Mutational analysis of a minibinder designed against a cAMP receptor protein

The target is a cAMP receptor protein, or possibly one domain of it, from a Rhodospirillales bacterium. The site combines a largely hydrophobic helical surface with neighbouring strands and several charged side chains. The binder has 64 residues and meets it with two helices. All structures and effects on binding described here are computed predictions, not laboratory measurements.

Target sequence: MSQALKKERGMAGKVVYDRLVLFPGDEVFAEGDRGNWAYLVQAGQVAIVKRTPAGEEVVLGVLGPGRLFGEMALIDDQPRMATARALTSCQLILIDRYTFNSKLQKSDPLVRELLQNLTNNLRAITSRTLPALAGGQDEMVKP

Starting binder sequence: QENREFLSAILESLREEFERIMRVVARAAKKGKVGKKEAEEAERFSRKFEQYAEILEEIMEEDA

Predicted complex (target, then binder):
Amino acid sequence: MSQALKKERGMAGKVVYDRLVLFPGDEVFAEGDRGNWAYLVQAGQVAIVKRTPAGEEVVLGVLGPGRLFGEMALIDDQPRMATARALTSCQLILIDRYTFNSKLQKSDPLVRELLQNLTNNLRAITSRTLPALAGGQDEMVKP
Amino acid sequence: QENREFLSAILESLREEFERIMRVVARAAKKGKVGKKEAEEAERFSRKFEQYAEILEEIMEEDA
């Protein structure tokens, strides 16, 4: 369930901190979706996975408390690069697109451009190395 | 500045993902499972990523 913006928490700003509760196996978002939120893991573990052209699922990372994810789609306005799936029960803090972009707009334009370049570069390297990622998948996750 | 912490969290997320991917690519290359073309492309993208990240870090440090 995606329940964004039921509540506004900021006093003067549009920073919205909602929680999303997930059970193991729930998808936060799927590769290819249009993204409207970034997420901060408050509890639990979330796997970031990508499917190779051959149909293999590759784990790009497992994120625990304190980690931000889902921001790439908000930075460069491109579809989700990967699927995010709960491995455990999770609590996530949602940061909607409006709140995220409002904070980013306070940055120097050069900073915003560099973030877009970093994001685009990361998408490119992930895409170009997918076969190697599938073939080299021993242990991608460290607790 | 509050915005610096926001930007730092984003950069940390991107850098961590980058590092994870590069470790997997390196292990695959060590096992001979990465072609020469793929290895060269990965290295080129890695240099660009580090270059952009270094510039961004310097900008954020000067705002401290």

All mutations are in the binder. Each mutant is made from, and compared with, the best design so far, and its mutations are kept only where stated.

The first mutant changes serine 13 to isoleucine. The serine touches target Leu68 and hydrogen bonds to its backbone and to target Glu71. Carrying this mutation, the binder is predicted to be impaired in binding. Isoleucine still touches Leu68, but lacks a hydroxyl and loses the hydrogen bonds, which probably explains the decline.

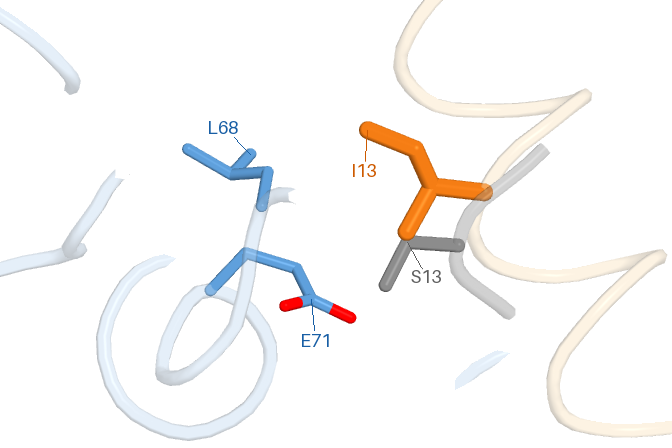
Serine 13 to isoleucine near target Leu68 and Glu71, with the old side chain gray, the new one orange and target residues blue. Here and below, any dashes link polar atoms that lie close in one sampled model; the description keeps to bonds found in a majority of the models.

Glutamate 16 to lysine reverses a charge that forms a salt bridge with target Arg67. In silico, this should leave affinity about the same. Lysine rests against Arg67 despite their like charges, suggesting that the bridge contributes little, although a new one between binder Lys31 and target Glu139 may compensate.

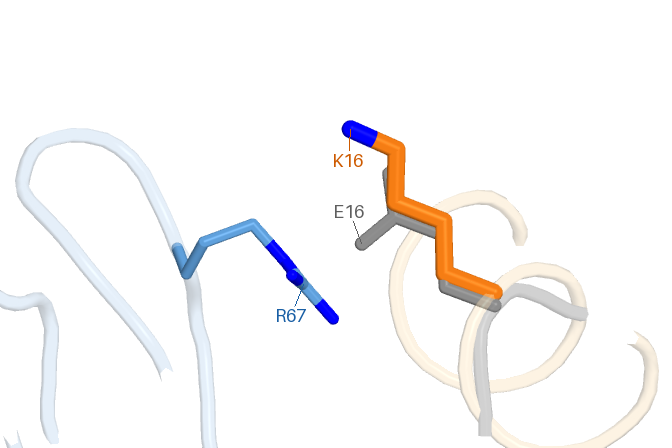
Glutamate 16 to lysine beside target Arg67.

The next mutant combines glutamate 16 to aspartate with arginine 20 to glutamate. Glu16 pairs with target Arg67, while Arg20 hydrogen bonds to the backbone of target Leu60 and lies against Gly61. This mutant is modelled as roughly equivalent to the best design so far. Asp16 keeps the salt bridge, and Glu20 leans on Leu60, perhaps offsetting the lost hydrogen bond.

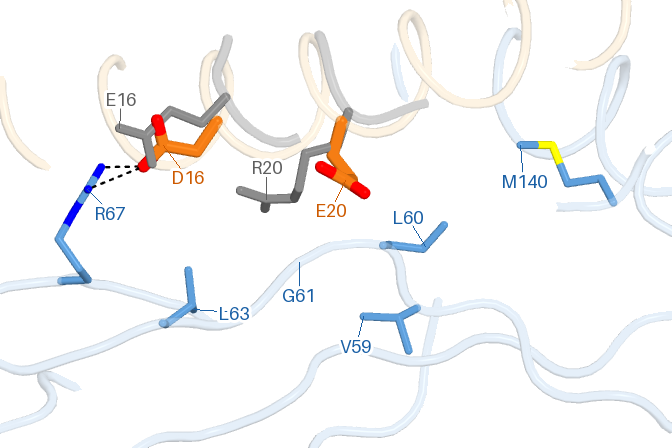
Glutamate 16 to aspartate and arginine 20 to glutamate near target Leu60, Gly61 and Arg67.

Phenylalanine 18 to proline is paired with alanine 28 to isoleucine. Phe18 grazes target Leu122, and Ala28 sits against target Ala132. The prediction is a large loss for binding. No reliable placement of the binder emerges, so new contacts cannot be described. Proline lacks the backbone amide hydrogen and likely disrupts the first helix, but the two mutations are not separated.

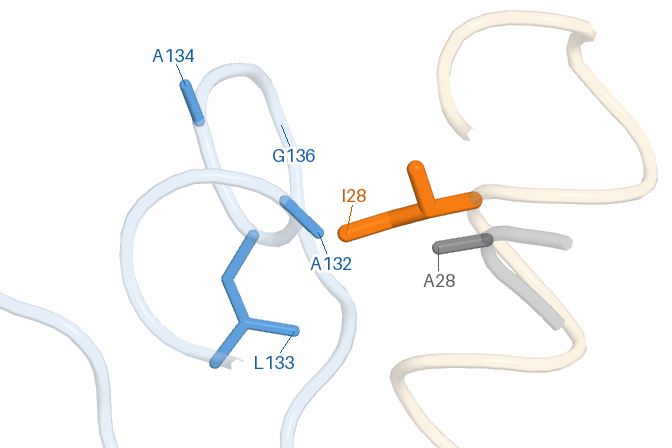
Alanine 28 to isoleucine near target Ala132 and Leu133.

Serine 13 to tyrosine comes with isoleucine 59 to serine. Ser13 hydrogen bonds to target Leu68 and Glu71, and Ile59 contacts target Leu110. With both mutations, the binder is predicted to be greatly impaired. Tyr13 spreads over target Leu63, Leu68, Phe69 and Glu71 without those hydrogen bonds, while Ser59 leaves Leu110 and only brushes target Val111. Either loss could outweigh the broader reach of the ring.

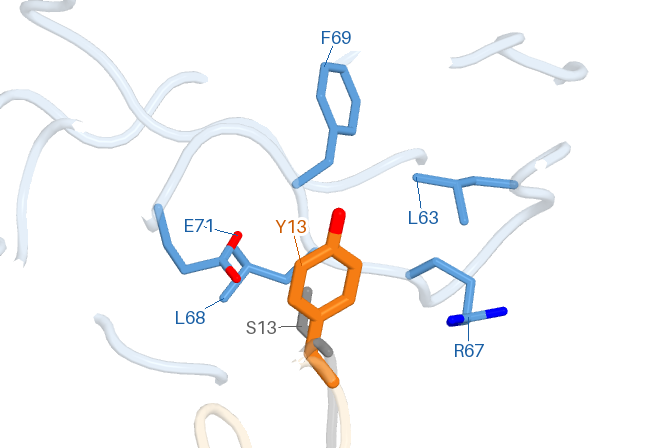
Serine 13 to tyrosine among target Leu63, Leu68, Phe69 and Glu71.

Phenylalanine 49 to alanine replaces a ring in the second helix that rests on target Leu118. By computation, this should lower affinity. Alanine scarcely reaches Leu118 and probably leaves a hydrophobic space unfilled.

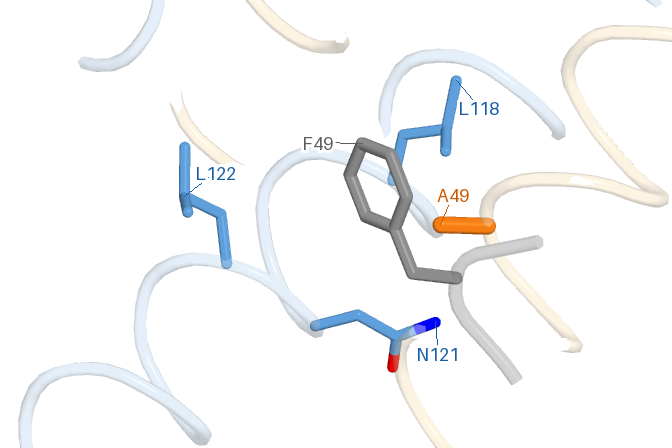
Phenylalanine 49 to alanine opposite target Leu118, Asn121 and Leu122.

Leucine 7 to methionine is combined with phenylalanine 49 to valine. Leu7 contacts target Ser107 and Val111, and Phe49 contacts target Leu118. The mutant behaves in the prediction as a severely compromised binder. Both new residues retain these partners, and Met7 adds target Leu104, but binder Phe6 loses Leu104 and binder Asn3 loses its hydrogen bond to Ser107. This rearrangement and the smaller side chain at position 49 may both contribute.

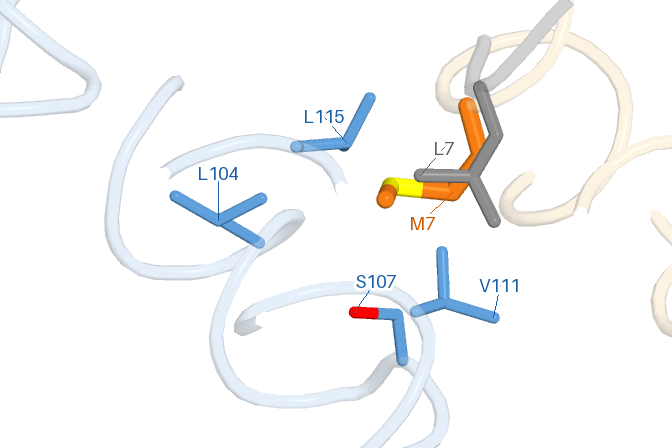
Leucine 7 to methionine near target Leu104, Ser107 and Val111.

Arginine 20 to isoleucine accompanies lysine 33 to glutamate. Arg20 engages target Leu60 and Gly61, whereas Lys33, in the binder's loop, just reaches target Gly135. The pair amounts to a predicted loss for binding. Ile20 meets Leu60 without the backbone hydrogen bond, and Glu33 skims target Ala132. Glutamate at position 20 gives up that bond with no evident net cost, so the contacts do not clearly explain this result.

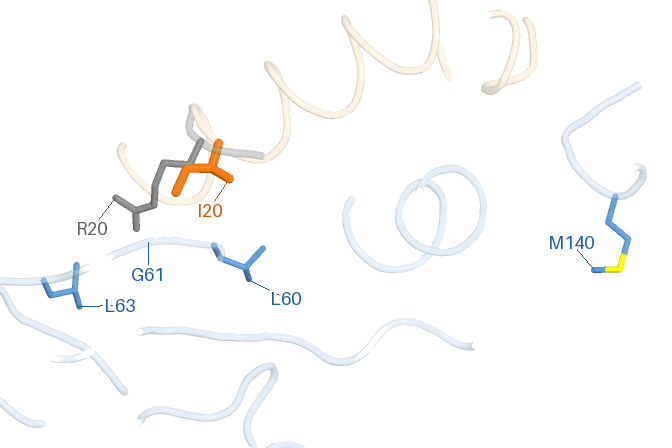
Arginine 20 to isoleucine near target Leu60, Gly61 and Leu63.

Glutamate 16 to aspartate and glutamate 17 to aspartate shorten side chains that touch target Arg67 and Leu122, respectively. Carrying both, the binder is essentially unchanged in predicted binding. Asp16 preserves the salt bridge, while Asp17 leaves Leu122 and lies near the like charge of target Glu71. The original Leu122 contact seems dispensable, though binder Lys31 again pairs with target Glu139 and could mask a cost.

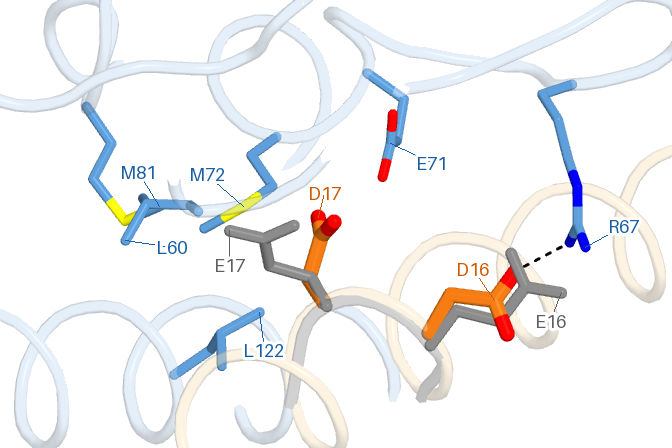
Glutamates 16 and 17 to aspartate near target Arg67, Glu71 and Leu122.

Leucine 56 to glutamate alters a residue nestled against target Val111, Leu114 and Leu115. In silico, it should lower affinity sharply. Glutamate retains Val111 and Leu115 but loses Leu114. The likely penalty is the burial of a charged group among hydrocarbon side chains that cannot replace its bonds to water.

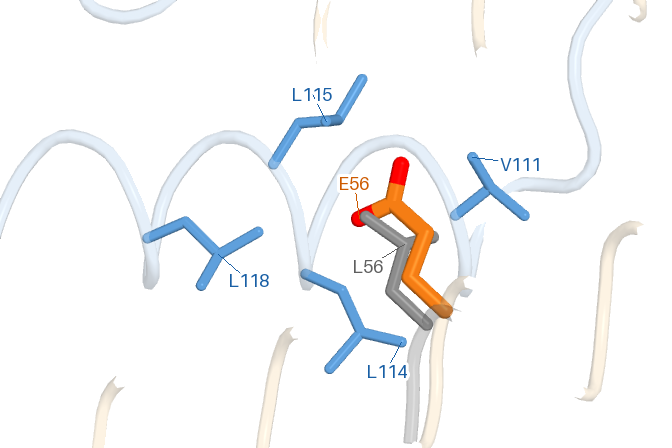
Leucine 56 to glutamate among target Val111, Leu114 and Leu115.

Leucine 14 to valine changes a side chain that contacts target Met72. This mutant is modelled as a compromised binder. Valine misses Met72 and makes only glancing contact with target Glu71, Leu118, Thr119 and Leu122, and binder Asn3 loses its hydrogen bond to target Ser107. The pocket appears to need the length of leucine as well as its hydrophobicity.

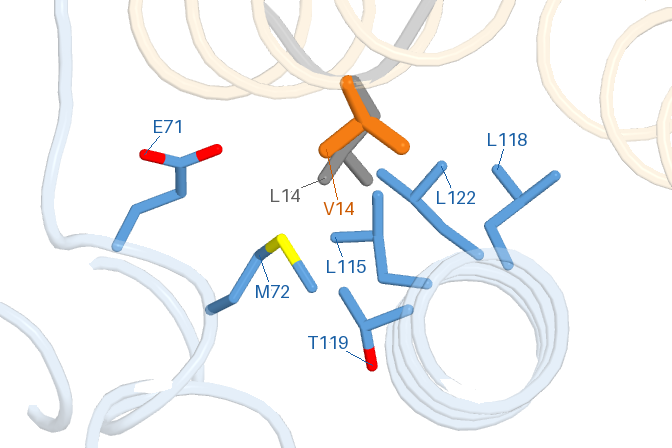
Leucine 14 to valine near target Glu71, Met72, Leu118 and Leu122.

Isoleucine 21 to phenylalanine enlarges a residue lying against target Thr126. The computed outcome is a loss for binding. The ring reaches target Ile125, Thr126, Thr129 and Leu133, but binder Val25 parts from Thr129 and binder Glu17 from target Leu122. The added bulk may gain its own contacts at the expense of the surrounding fit.

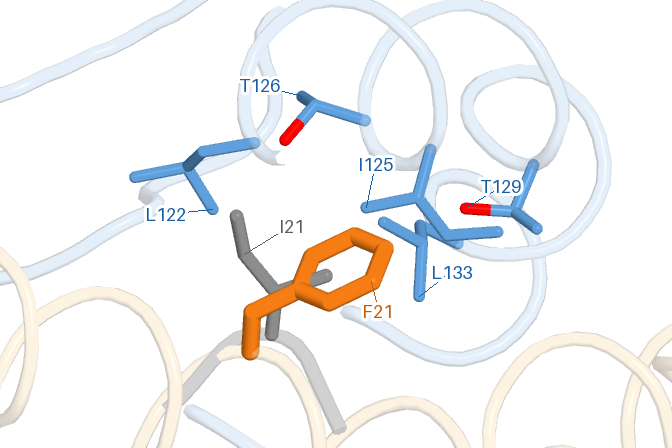
Isoleucine 21 to phenylalanine opposite target Ile125, Thr126, Thr129 and Leu133.

Lysine 48 to serine affects a residue in marginal contact with target Asn121. With this mutation, the binder is expected to be about unchanged in binding. Serine meets Asn121 just as lightly, consistent with a peripheral position.

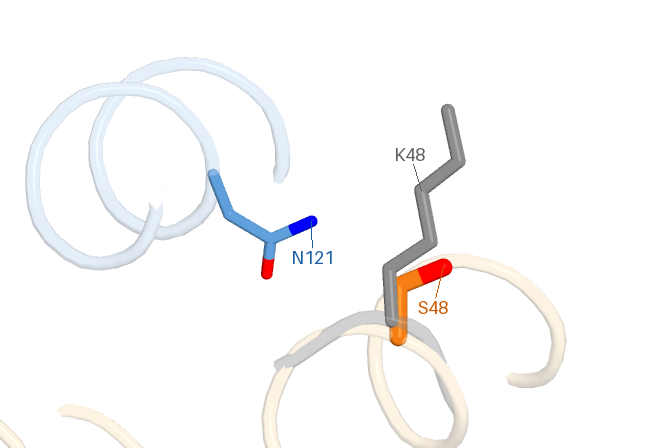
Lysine 48 to serine beside target Asn121.

Leucine 7 to lysine is paired with leucine 56 to methionine. Leu7 touches target Ser107 and Val111, and Leu56 touches target Val111, Leu114 and Leu115. According to the prediction, the pair should lower affinity. Lys7 keeps only Val111, and Met56 loses Leu114. Leucine plausibly fits this nonpolar patch better, although the cost cannot be assigned to either position alone.

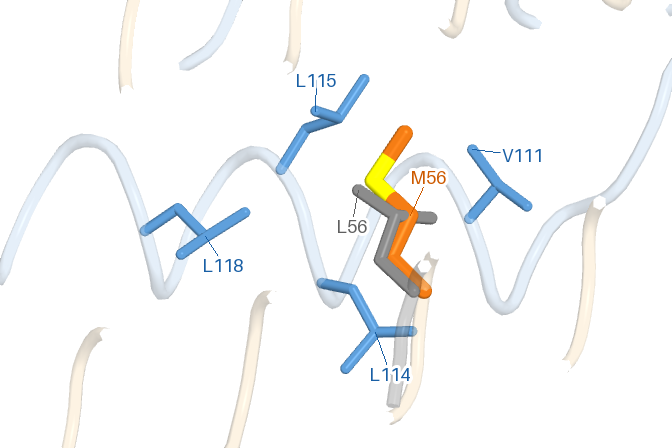
Leucine 56 to methionine among target Val111, Leu114 and Leu115.

Alanine 42 to isoleucine enlarges a residue of the second helix that lightly touches target Ile125 and Thr129. The mutant behaves computationally as an improved binder. Ile42 lies against target Arg128, while binder Phe18 and Ile21 gain contact with Ile125 and binder Leu14 with target Leu122. The larger side chain probably fills spare room and helps seat both helices. The mutation is kept, and this becomes the best design so far.

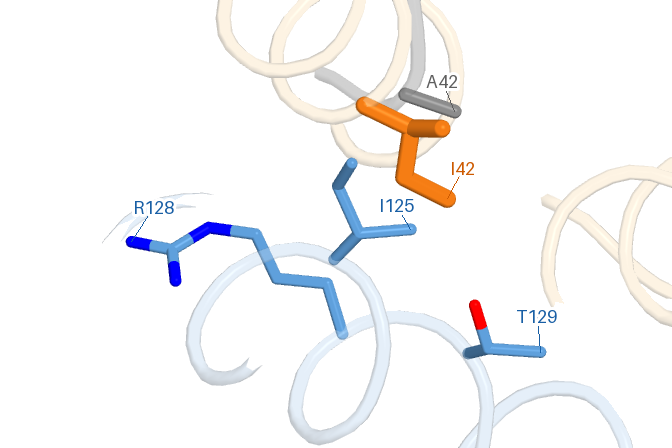
Alanine 42 to isoleucine near target Ile125, Arg128 and Thr129.

On this background, phenylalanine 49 to tyrosine adds a hydroxyl to a ring that now contacts target Leu118, Asn121 and Leu122. This is a predicted loss for binding. Tyrosine keeps the same partners, though binder Met22 loses target Ile125. The contacts explain little, but the hydroxyl may be costly to bury in mostly nonpolar surroundings.

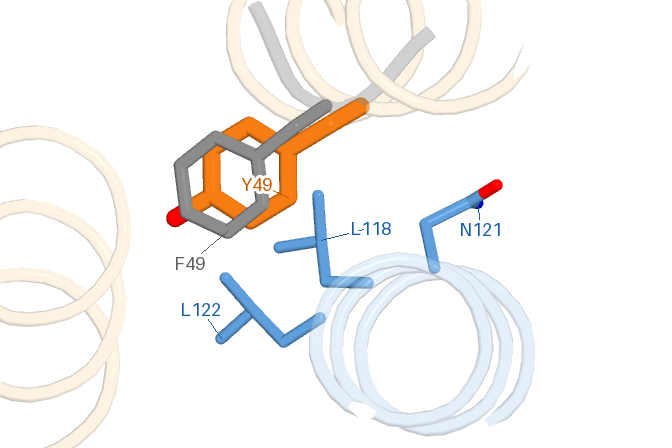
Phenylalanine 49 to tyrosine opposite target Leu118, Asn121 and Leu122.

Phenylalanine 18 to arginine is then combined with phenylalanine 49 to tyrosine. Phe18 rests on target Leu122 and Ile125, and Phe49 on target Leu118, Asn121 and Leu122. Carrying both, the binder is predicted to be greatly impaired. Tyr49 holds its contacts, but Arg18 loses Ile125 and binder Phe45 loses Asn121. The decline exceeds that of tyrosine alone, suggesting a further cost from placing a charge at position 18.

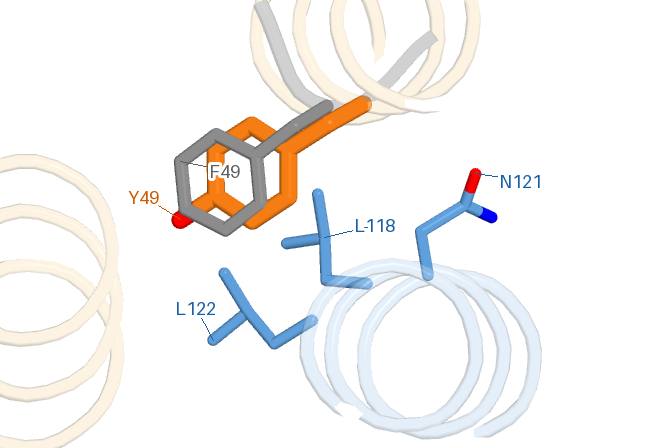
Phenylalanine 49 to tyrosine in the double mutant, with target Leu118, Asn121 and Leu122.

Arginine 27 to asparagine replaces a residue that only brushes target Glu139. In silico, it should not appreciably alter affinity. Asparagine has no consistent partner on the target, and the arginine presumably has little to lose.

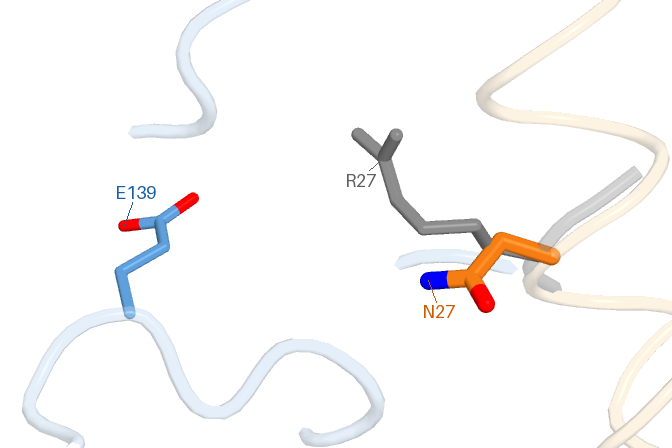
Arginine 27 to asparagine, shown with target Glu139.

Arginine 20 to phenylalanine comes with phenylalanine 45 to tyrosine. Here Arg20 lies against target Leu60 and Gly61, and Phe45 against target Asn121, Ala124, Ile125 and Arg128. The mutant is modelled as an improved binder, and both mutations are kept. Each new residue retains the old partners, and binder Phe20 and Glu16 also reach target Leu63. Fuller cover of this hydrophobic strand is a plausible cause, but the Tyr45 hydroxyl may also suit its partly polar surroundings, and neither mutation is tested alone.

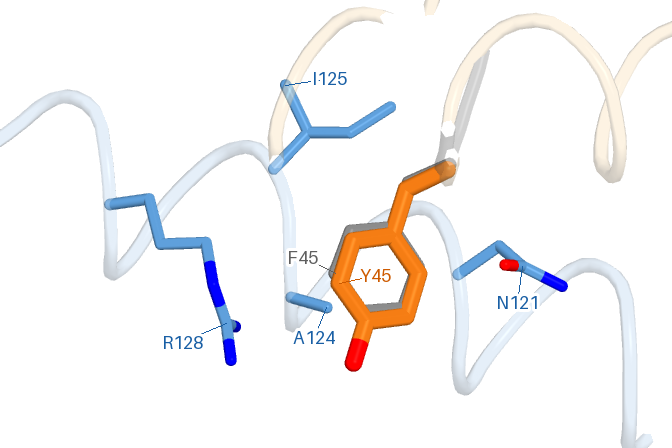
Phenylalanine 45 to tyrosine near target Asn121, Ala124, Ile125 and Arg128.

The best design overall carries arginine 20 to phenylalanine, alanine 42 to isoleucine and phenylalanine 45 to tyrosine. It is predicted to bind far better than the starting design, with a confidently modelled interface.

Final binder sequence: QENREFLSAILESLREEFEFIMRVVARAAKKGKVGKKEAEEIERYSRKFEQYAEILEEIMEEDA

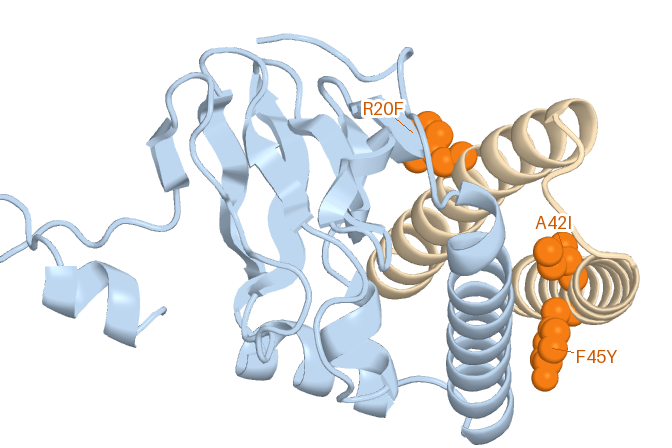
The final complex, with the target pale blue, the binder pale orange and side chains that differ from the start as orange spheres.

For this target, the predictions favor a closely fitted hydrophobic face across both binder helices. Binder Leu7 and Leu56 cover the patch around target Val111, binder Leu14 reaches target Met72, and binder Phe18, Ile21 and Phe49 line the target helix from Leu118 to Thr129. They also favor isoleucine at position 42 against target Arg128 and, taken together, phenylalanine at 20 and tyrosine at 45. Position 13 appears to want a small hydrogen-bonding side chain such as serine, facing target Glu71 and the Leu68 backbone. Binder positions 16, 17, 27 and 48 tolerate the substitutions tried.

The predictions disfavor a charge at binder position 56, smaller side chains at 14 and 49, a hydroxyl on the ring at 49, and phenylalanine at 21. Double mutants also caution against lysine at 7 and arginine or proline at 18. Reaching more of the target does not by itself improve predicted binding: added bulk seems to help where there is room for it and the neighbouring contacts largely survive.